User: The target is a DsrE family protein: MVKVLFLIMSGDQKMDLALRMAAASVANKRFDDLKVIFFGPSQERLLNLQGQAKEDFDMLLKSGNVDSACVNYAKGKGIDSSLLKLKLDLKPAGDRLAYYVNNGYQVLTF

The starting binder is a nanobody: QVQLVESGGGLVQAGGSLRLSCAASGSEFRFSLMGWYRQAPGKQRELVAAISSSGGTVYADSVKGRFTLSRDNAKNTVYLQMNSLKPEDTAVYYCNVNGGEKYWGQGTQVTVSS

Here is the predicted structure of the unmutated complex.
């Protein structure tokens, strides 16, 4: 049984597909655990997410499958307050990536 | 599972102060986003303030400069200091962890009289 981390960096349709796959994987219990970290351009796209991708993000957040978005990137772009309003925690992405890798998660990047 | 205990609500005159507390138990509090939300009768629940696990804060525009959110990781508690209260601050205030839908407890009533 595998634990996975979705590291979502892309701020385009690749992110939307990653969210769709993550939400479906959680619903179908494909993994022992699935966590999501947003790092980089994906954090900006979160602010304008619509349709199915928004529904998938909201479901993942509500079910406890979203770890965080990167605090340093968010501050650098001036979007940290906006992301907190989405109920998304902000953490140092490097520390969180290391935590999951050291705890046996396989990393999938998008 | 996180268990949340909200306290500190009450009746206060306009211009007065209250301090709300939310004690969390049974979880990794210091690694969680903590927030206060409020709901007035006939209105949607709205964010009042949130504090990230990294210590950053966000406030609703209507409360900026009057409310201060803090966390004490040693006590697994968040505090909402509410100063210069106005009648429009009257609502039930809810503490929430990571925005989870199931963790909307009973809340604590804040009533501000003129």
């Amino acid at each position: 049984m595998v634990k996975v981390l979705f590291l979502i960096m892309s701020g385009d349709q690749k992110m939307d597909l990653a969210l769709r796959m993550a939400a479906a994987s959680v619903a179908n219990k494909r993994f022992d655990d699935l966590k999501v970290i947003f790092f980089g351009p994906s954090q900006e796209r979160l602010l304008n997410l619509q349709g199915q991708a928004k529904e998938d993000f909201d479901m993942l957040l509500k079910s406890g499958n979203v770890d965080s978005a990167c605090v340093n990137y968010a501050k650098g772009k001036g979007i940290d307050s906006s992301l907190l309003k989405l109920k998304l925690d902000l953490k140092p992405a490097g520390d969180r990536l290391a935590y999951y890798v050291n705890n046996g998660y396989q990393v999938l990047t998008f | 599972q996180v268990q949340l205990v909200e306290s500190g609500g009450g009746l206060v005159q306009a211009g007065g102060s209250l301090r709300l507390s939310c004690a969390a138990s049974g979880s990794e509090f210091r690694f969680s986003l903590m927030g206060w939300y409020r709901q007035a009768p006939g209105k949607q629940r709205e964010l009042v303030a949130a504090i990230s696990s990294s210590g950053g804060t966000v406030y609703a525009d209507s409360v900026k400069g009057r409310f201060t959110l803090s966390r004490d990781n040693a006590k697994n508690t968040v505090y909402l200091q509410m100063n210069s209260l106005k009648p429009e601050d009257t609502a039930v205030y809810y503490c929430n962890v990571n925005g989870g839908e199931k963790y909307w407890g009973q809340g604590t009533q804040v009533t501000v009289s003129s």

Where do they meet?

Expert: Mainly at a target helix carrying S81, L84 and K85, and the following loop, K87 to P92. The binder, numbered sequentially, hydrogen-bonds to that loop through F31 and L33 in CDR1 and S53 and S54 in CDR2, while its L47 and V58 rest against the helix. All structures and effects described here come from computation, not measurement.

User: Does V to A at position 58 cost us anything in binding?

Expert: No, it gains predicted binding and becomes the working design. Alanine touches target S81, L84 and K85, as valine does. Binder S52 now meets target L84, and binder Y59 gains a backbone hydrogen bond to target K85, so the smaller side chain may let CDR2 settle closer.

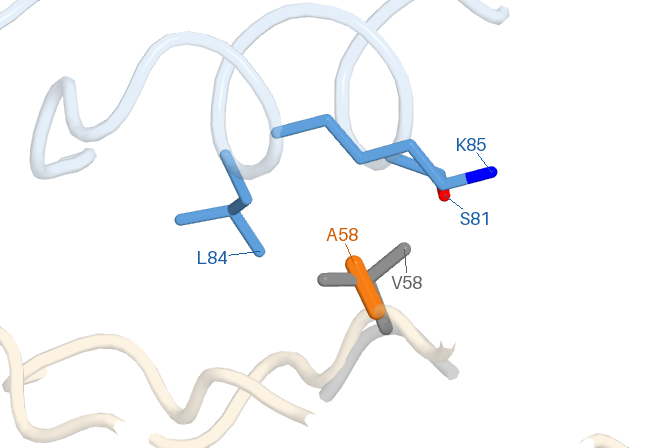
V to A at position 58, with the old side chain gray, the new one orange, and target S81, L84 and K85 blue. Dashes in these pictures mark polar contacts in a single prediction; a bond that most other predictions lack is treated as absent in the text.

User: Should I expect S to T at position 54 to leave binding intact, or change it?

Expert: Expect a change for the better, and the mutation is kept. Threonine preserves the hydrogen bond to the backbone of target L90. Its methyl group may steady CDR2, but the contacts don't explain the gain: the only addition puts binder K64 near the like-charged target K85.

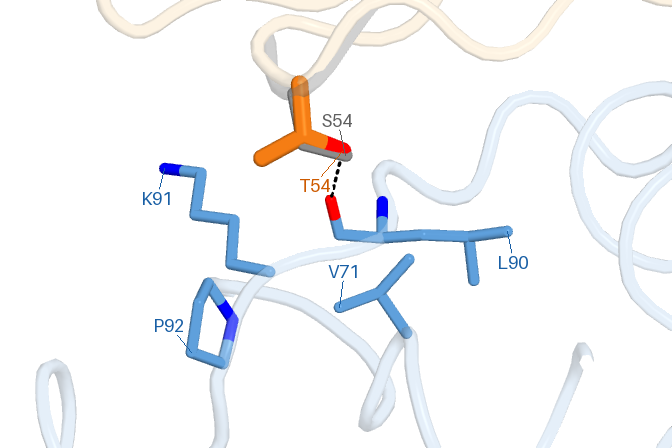
S to T at position 54, beside target V71, L90, K91 and P92.

User: I need a binder at least as good as the working design. Does L to Y at position 33 clear that bar?

Expert: No, it is predicted to fall far short. Tyrosine still touches target K87 and D89 and adds a hydrogen bond to the L84 backbone, but loses leucine's backbone bond to D89. Binder F31 and S52 also lose their bonds to the target loop, suggesting that the ring displaces its neighbours.

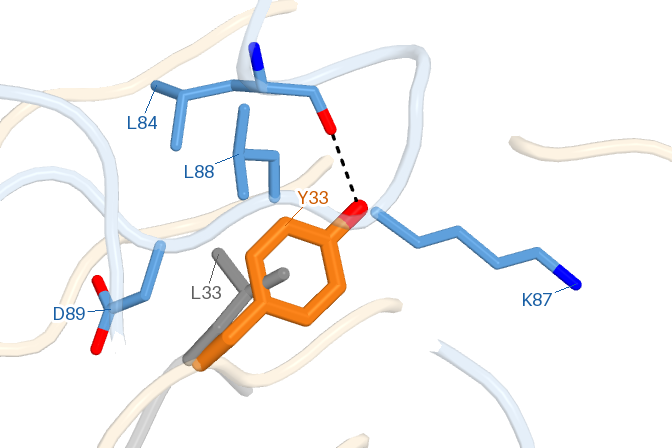
L to Y at position 33, with target L84, K87, L88 and D89.

User: So if I introduce S to R at position 52 and G to Y at position 99, does binding go down?

Expert: Yes, predicted binding drops sharply, and the mutant cannot be placed reliably. In the working design, S52 touches target L84 and hydrogen-bonds to D89 and the L90 backbone, while G99 in CDR3 grazes target K87. Crowding is plausible, though either mutation could be responsible.

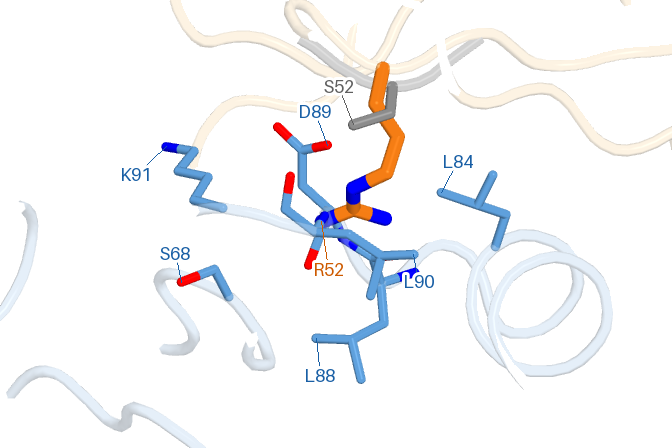
S to R at position 52, overlaid on the earlier pose near target L84, D89 and L90.

User: Does S to G at position 53 cost us anything?

Expert: Yes, much of the predicted binding is lost, and no dependable arrangement emerges. Binder S53 holds target D89 through both backbone and side chain. Glycine removes the hydroxyl and adds flexibility, which probably undermines both bonds.

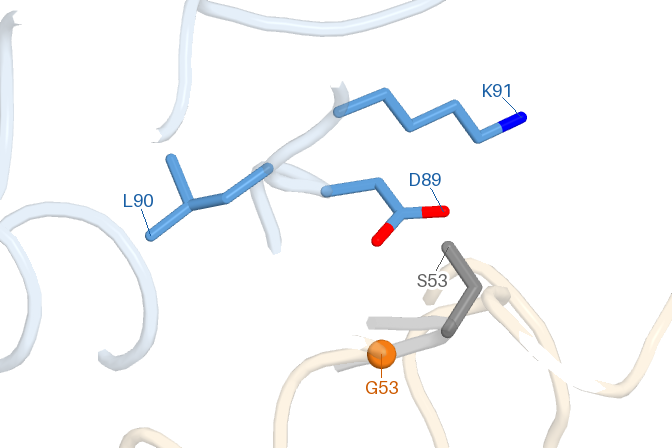
S to G at position 53, beside target D89, L90 and K91.

User: Would L to A at position 33 leave binding intact, or change it?

Expert: Change it, much for the worse in the prediction. Alanine still touches target D89 but gives up the backbone bond to it and the contact with target K87. Binder S52 loses both hydrogen bonds too, so leucine's shape seems to support the surrounding network in this design.

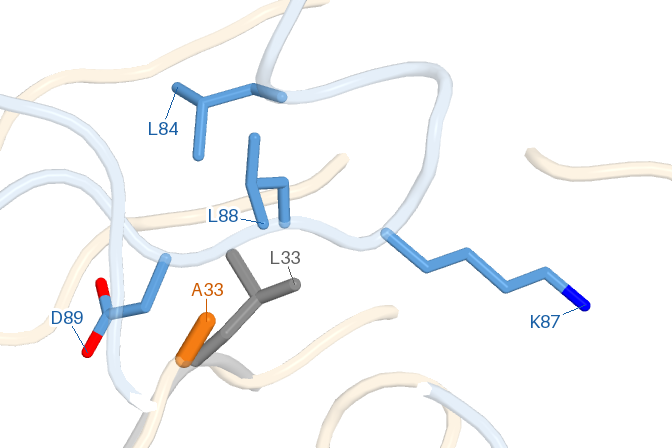
L to A at position 33, with target L84, K87, L88 and D89.

User: Does a mutant with L to A at position 33, S to A at position 52 and N to G at position 98 match the working design?

Expert: No, its computed binding falls far short. A33 keeps only its contact with target D89, A52 touches target L84 without serine's hydrogen bonds, and position 98 still just brushes target K87. Binder A50 gains contact with target L84, but binder D61 loses its salt bridge to target K85. The mutation at 33 is very costly alone, so the others' share is unclear.

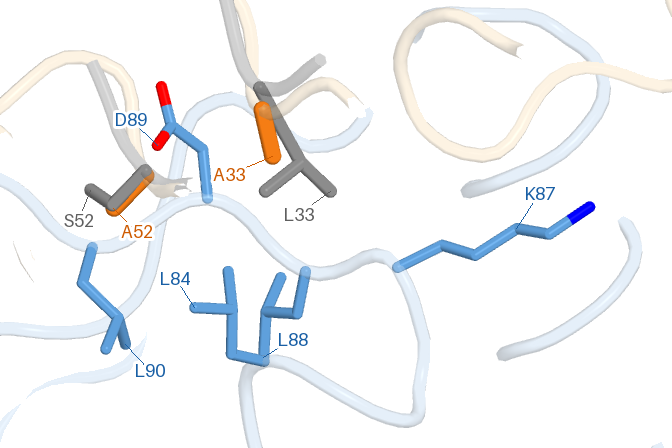
L to A at position 33 and S to A at position 52, with target L84, K87, D89 and L90.

User: So if I introduce only S to A at position 52, does binding go down?

Expert: Yes, it is predicted to drop. The contact with target L84 survives, but the hydrogen bonds to D89 and the L90 backbone go with the hydroxyl, which likely accounts for the loss.

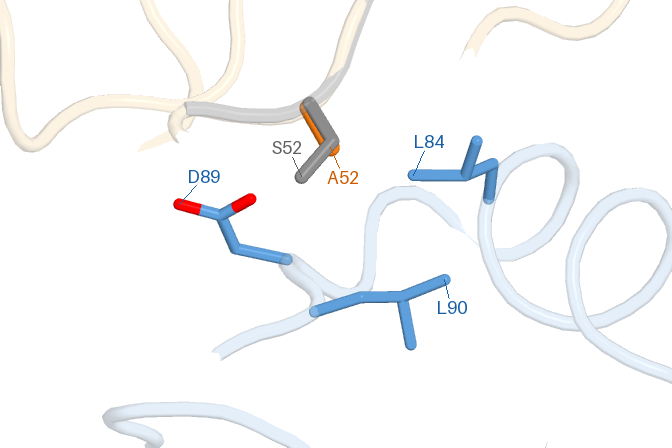
S to A at position 52, beside target L84, D89 and L90.

User: Is there a cost to combining F to G at position 31, L to P at position 33 and G to Y at position 99?

Expert: Yes, a large predicted loss, with no trustworthy placement. In the working design, F31 and L33 make backbone bonds to target K91 and D89. Flexible glycine and rigid proline could both reshape CDR1, but their effects can't be separated from the tyrosine's.

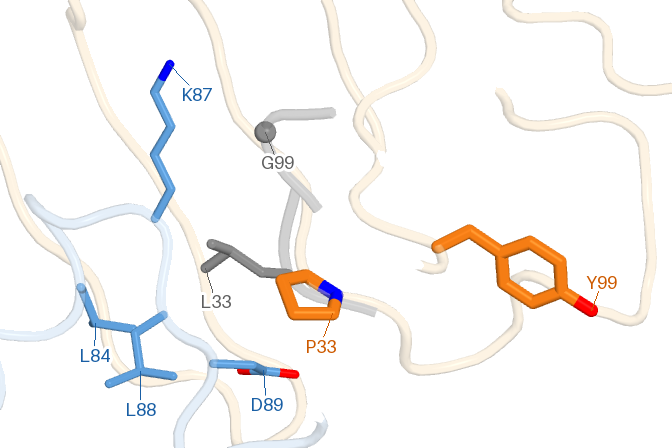
G to Y at position 99 and L to P at position 33, overlaid on the earlier pose near target K87 and D89.

User: Should I expect L to P at position 33 alone to leave binding intact?

Expert: Expect it to get far worse, with the binder's placement uncertain. Proline has no backbone NH to donate and less reach than leucine, so it may disrupt both the bond to target D89 and the packing against K87.

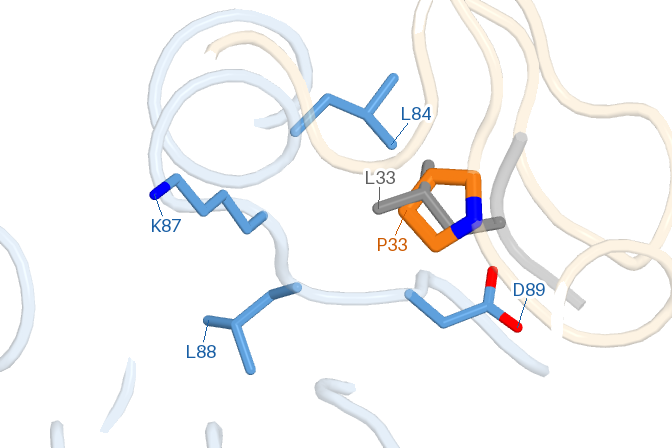
L to P at position 33, with target L84, K87, L88 and D89.

User: Is S to Y at position 32 at least as good as the working design?

Expert: No, modelled binding falls far below it. Binder S32 only skims target D89, and the mutant has no reliable structure to inspect. A large ring between binder F31 and L33 might distort CDR1.

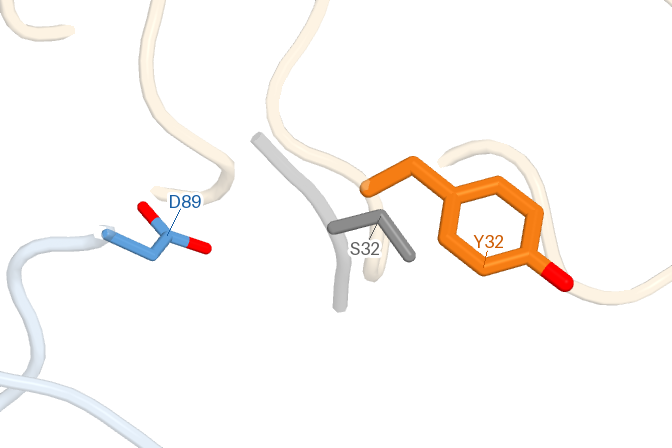
S to Y at position 32, near target D89.

User: If I introduce L to H at position 33, T to Y at position 57 and G to S at position 99, does binding go down?

Expert: Yes, steeply in the prediction, leaving no convincing complex. In the working design, T57 lightly touches target S81 and L84, and G99 grazes target K87. Replacing the more engaged L33 with polar histidine is a plausible cause, but it isn't isolated.

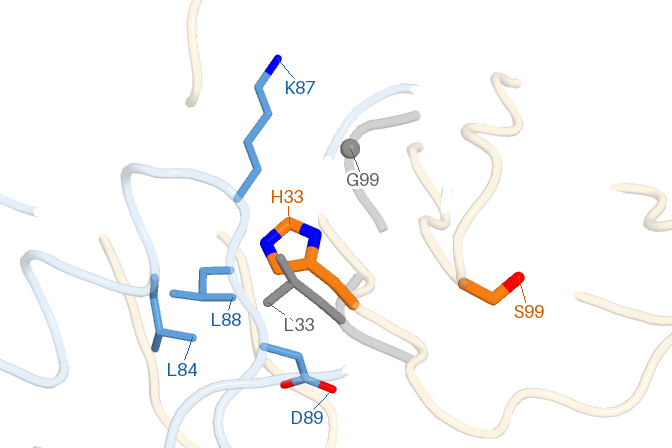
L to H at position 33 and G to S at position 99, overlaid on the earlier pose near target K87 and D89.

User: Does Y to F at position 59 cost us anything?

Expert: No cost; predicted binding holds about level, and the working design keeps tyrosine. Either residue bonds to target K85 through the backbone, which presumably makes the ring's hydroxyl dispensable.

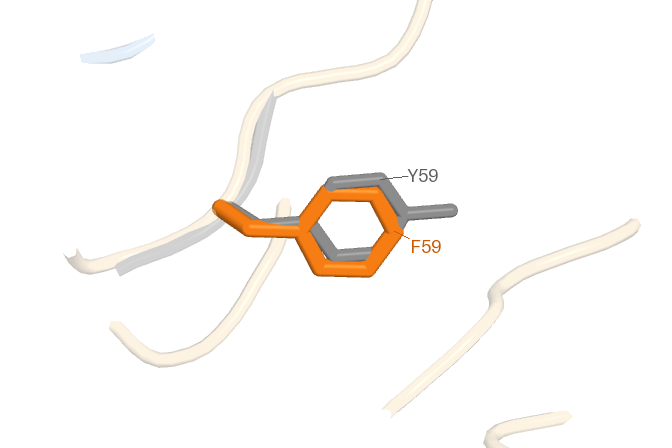
Y to F at position 59, with no target residue close enough to draw.

User: Would F to V at position 31, S to V at position 32 and L to F at position 33 leave binding intact, or change it?

Expert: Change it, with a large predicted loss and no settled position on the target. In the working design, this stretch of CDR1 makes backbone bonds to target K91 and D89 and leans on K87. Two branched side chains and a new ring may bend it out of register, though the blame can't be assigned to any one.

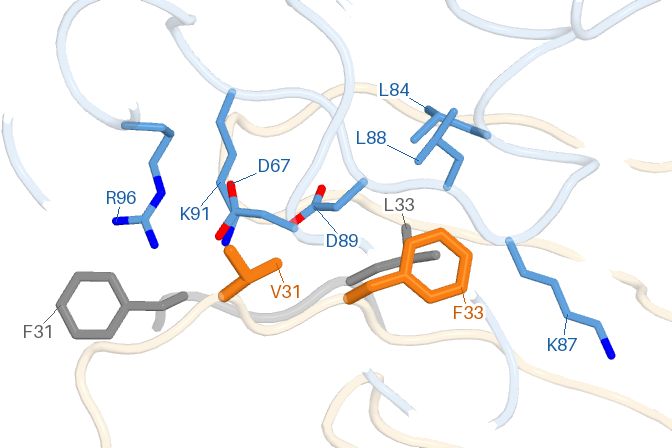
L to F at position 33 and F to V at position 31, overlaid on the earlier pose near target K87, D89 and K91.

User: Is a mutant with F to D at position 31, G to D at position 55 and G to V at position 56 at least as good as the working design?

Expert: Yes, it is predicted to surpass it, and all three mutations are kept. Where G56 hardly reaches target L84, valine nestles against target D80, L84 and L90. D31 retains the backbone bond to target K91, and position 55 still has no steady partner. The added hydrophobic packing may outweigh the loss of binder S52's hydrogen bonds and binder D61's salt bridge, though no single mutation can take the credit.

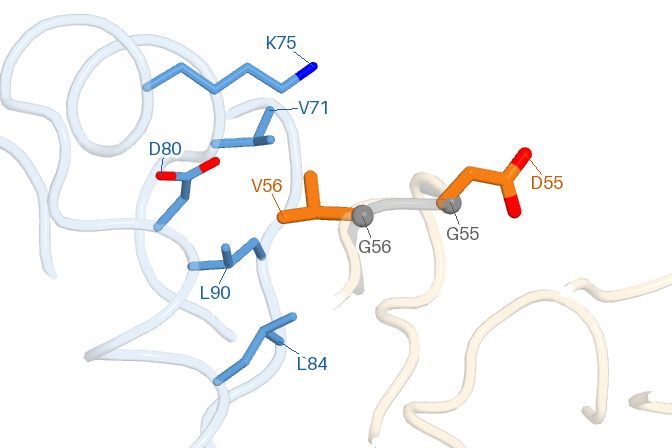
G to V at position 56 and G to D at position 55, with target V71, K75, D80, L84 and L90.

User: So if I introduce G to F at position 99, does binding go down?

Expert: Yes, computed binding drops. Glycine brushes target K87, whereas phenylalanine finds no lasting contact, and binder D31 loses its backbone bond to target K91. The ring may lack room to reach the target here.

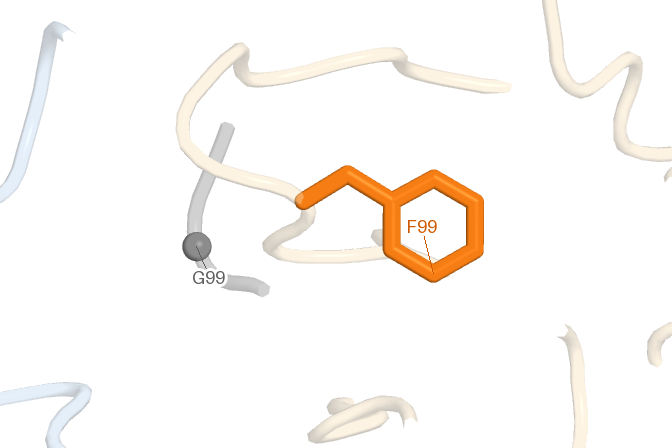
G to F at position 99, with the old binder overlaid on the new pose and no target residue close enough to draw.

User: Does L to A at position 33 together with G to F at position 99 cost us anything?

Expert: No, the pair gains predicted binding and joins the working design. A33 keeps its contact with target D89 and lets go of K87, while F99 now lies against target L84 and K87. Binder T54 reaches target V71, binder T57 makes a backbone bond to target S81, and binder D61 regains its salt bridge. Binder D31 and L47 lose their holds on target K91 and K85.

Phenylalanine alone hurts this same design, and alanine alone badly hurts an earlier one. The likely explanation is that trimming position 33 makes room for the ring, which takes over leucine's packing.

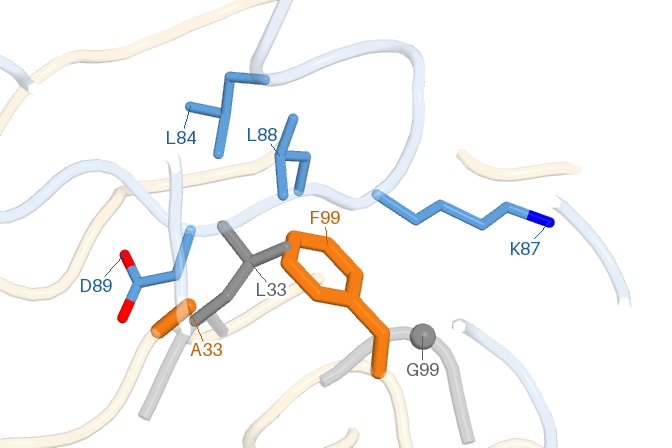
L to A at position 33 and G to F at position 99, with target L84, K87, L88 and D89.

User: Which design is best overall?

Expert: That last mutant, which has a confidently modelled interface and far better predicted binding than the start: QVQLVESGGGLVQAGGSLRLSCAASGSEFRDSAMGWYRQAPGKQRELVAAISSTDVTAYADSVKGRFTLSRDNAKNTVYLQMNSLKPEDTAVYYCNVNFGEKYWGQGTQVTVSS

It differs from the starting binder by D31, A33, T54, D55, V56, A58 and F99.

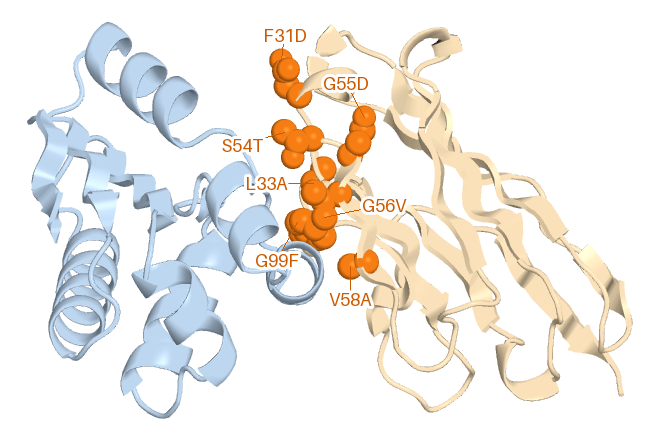
The whole final complex, with the target pale blue, the binder pale orange, and side chains that differ from the start as orange spheres.

User: What does this target want from a binder?

Expert: The predictions favor an interface carried by CDR2. Against the target loop, that means small hydroxyl side chains: binder S53 bonds to target D89, and binder T54 to the backbone of target L90. Serine also beats alanine at 52, although its hydrogen bonds are absent from the final design. Against the helix, they favor compact nonpolar residues around target L84: alanine at 58 and probably valine at 56. Binder positions 57 and 59 contribute backbone bonds, and binder D61 and E101 pair with target K85 and K87.

Positions 33 and 99 are best chosen together, with one large hydrophobic side chain covering target K87: leucine with glycine or, better, alanine with phenylalanine. The predictions disfavor glycine at 53, tyrosine at 32 or 33, proline at 33, and shrinking 33 without filling the space it leaves.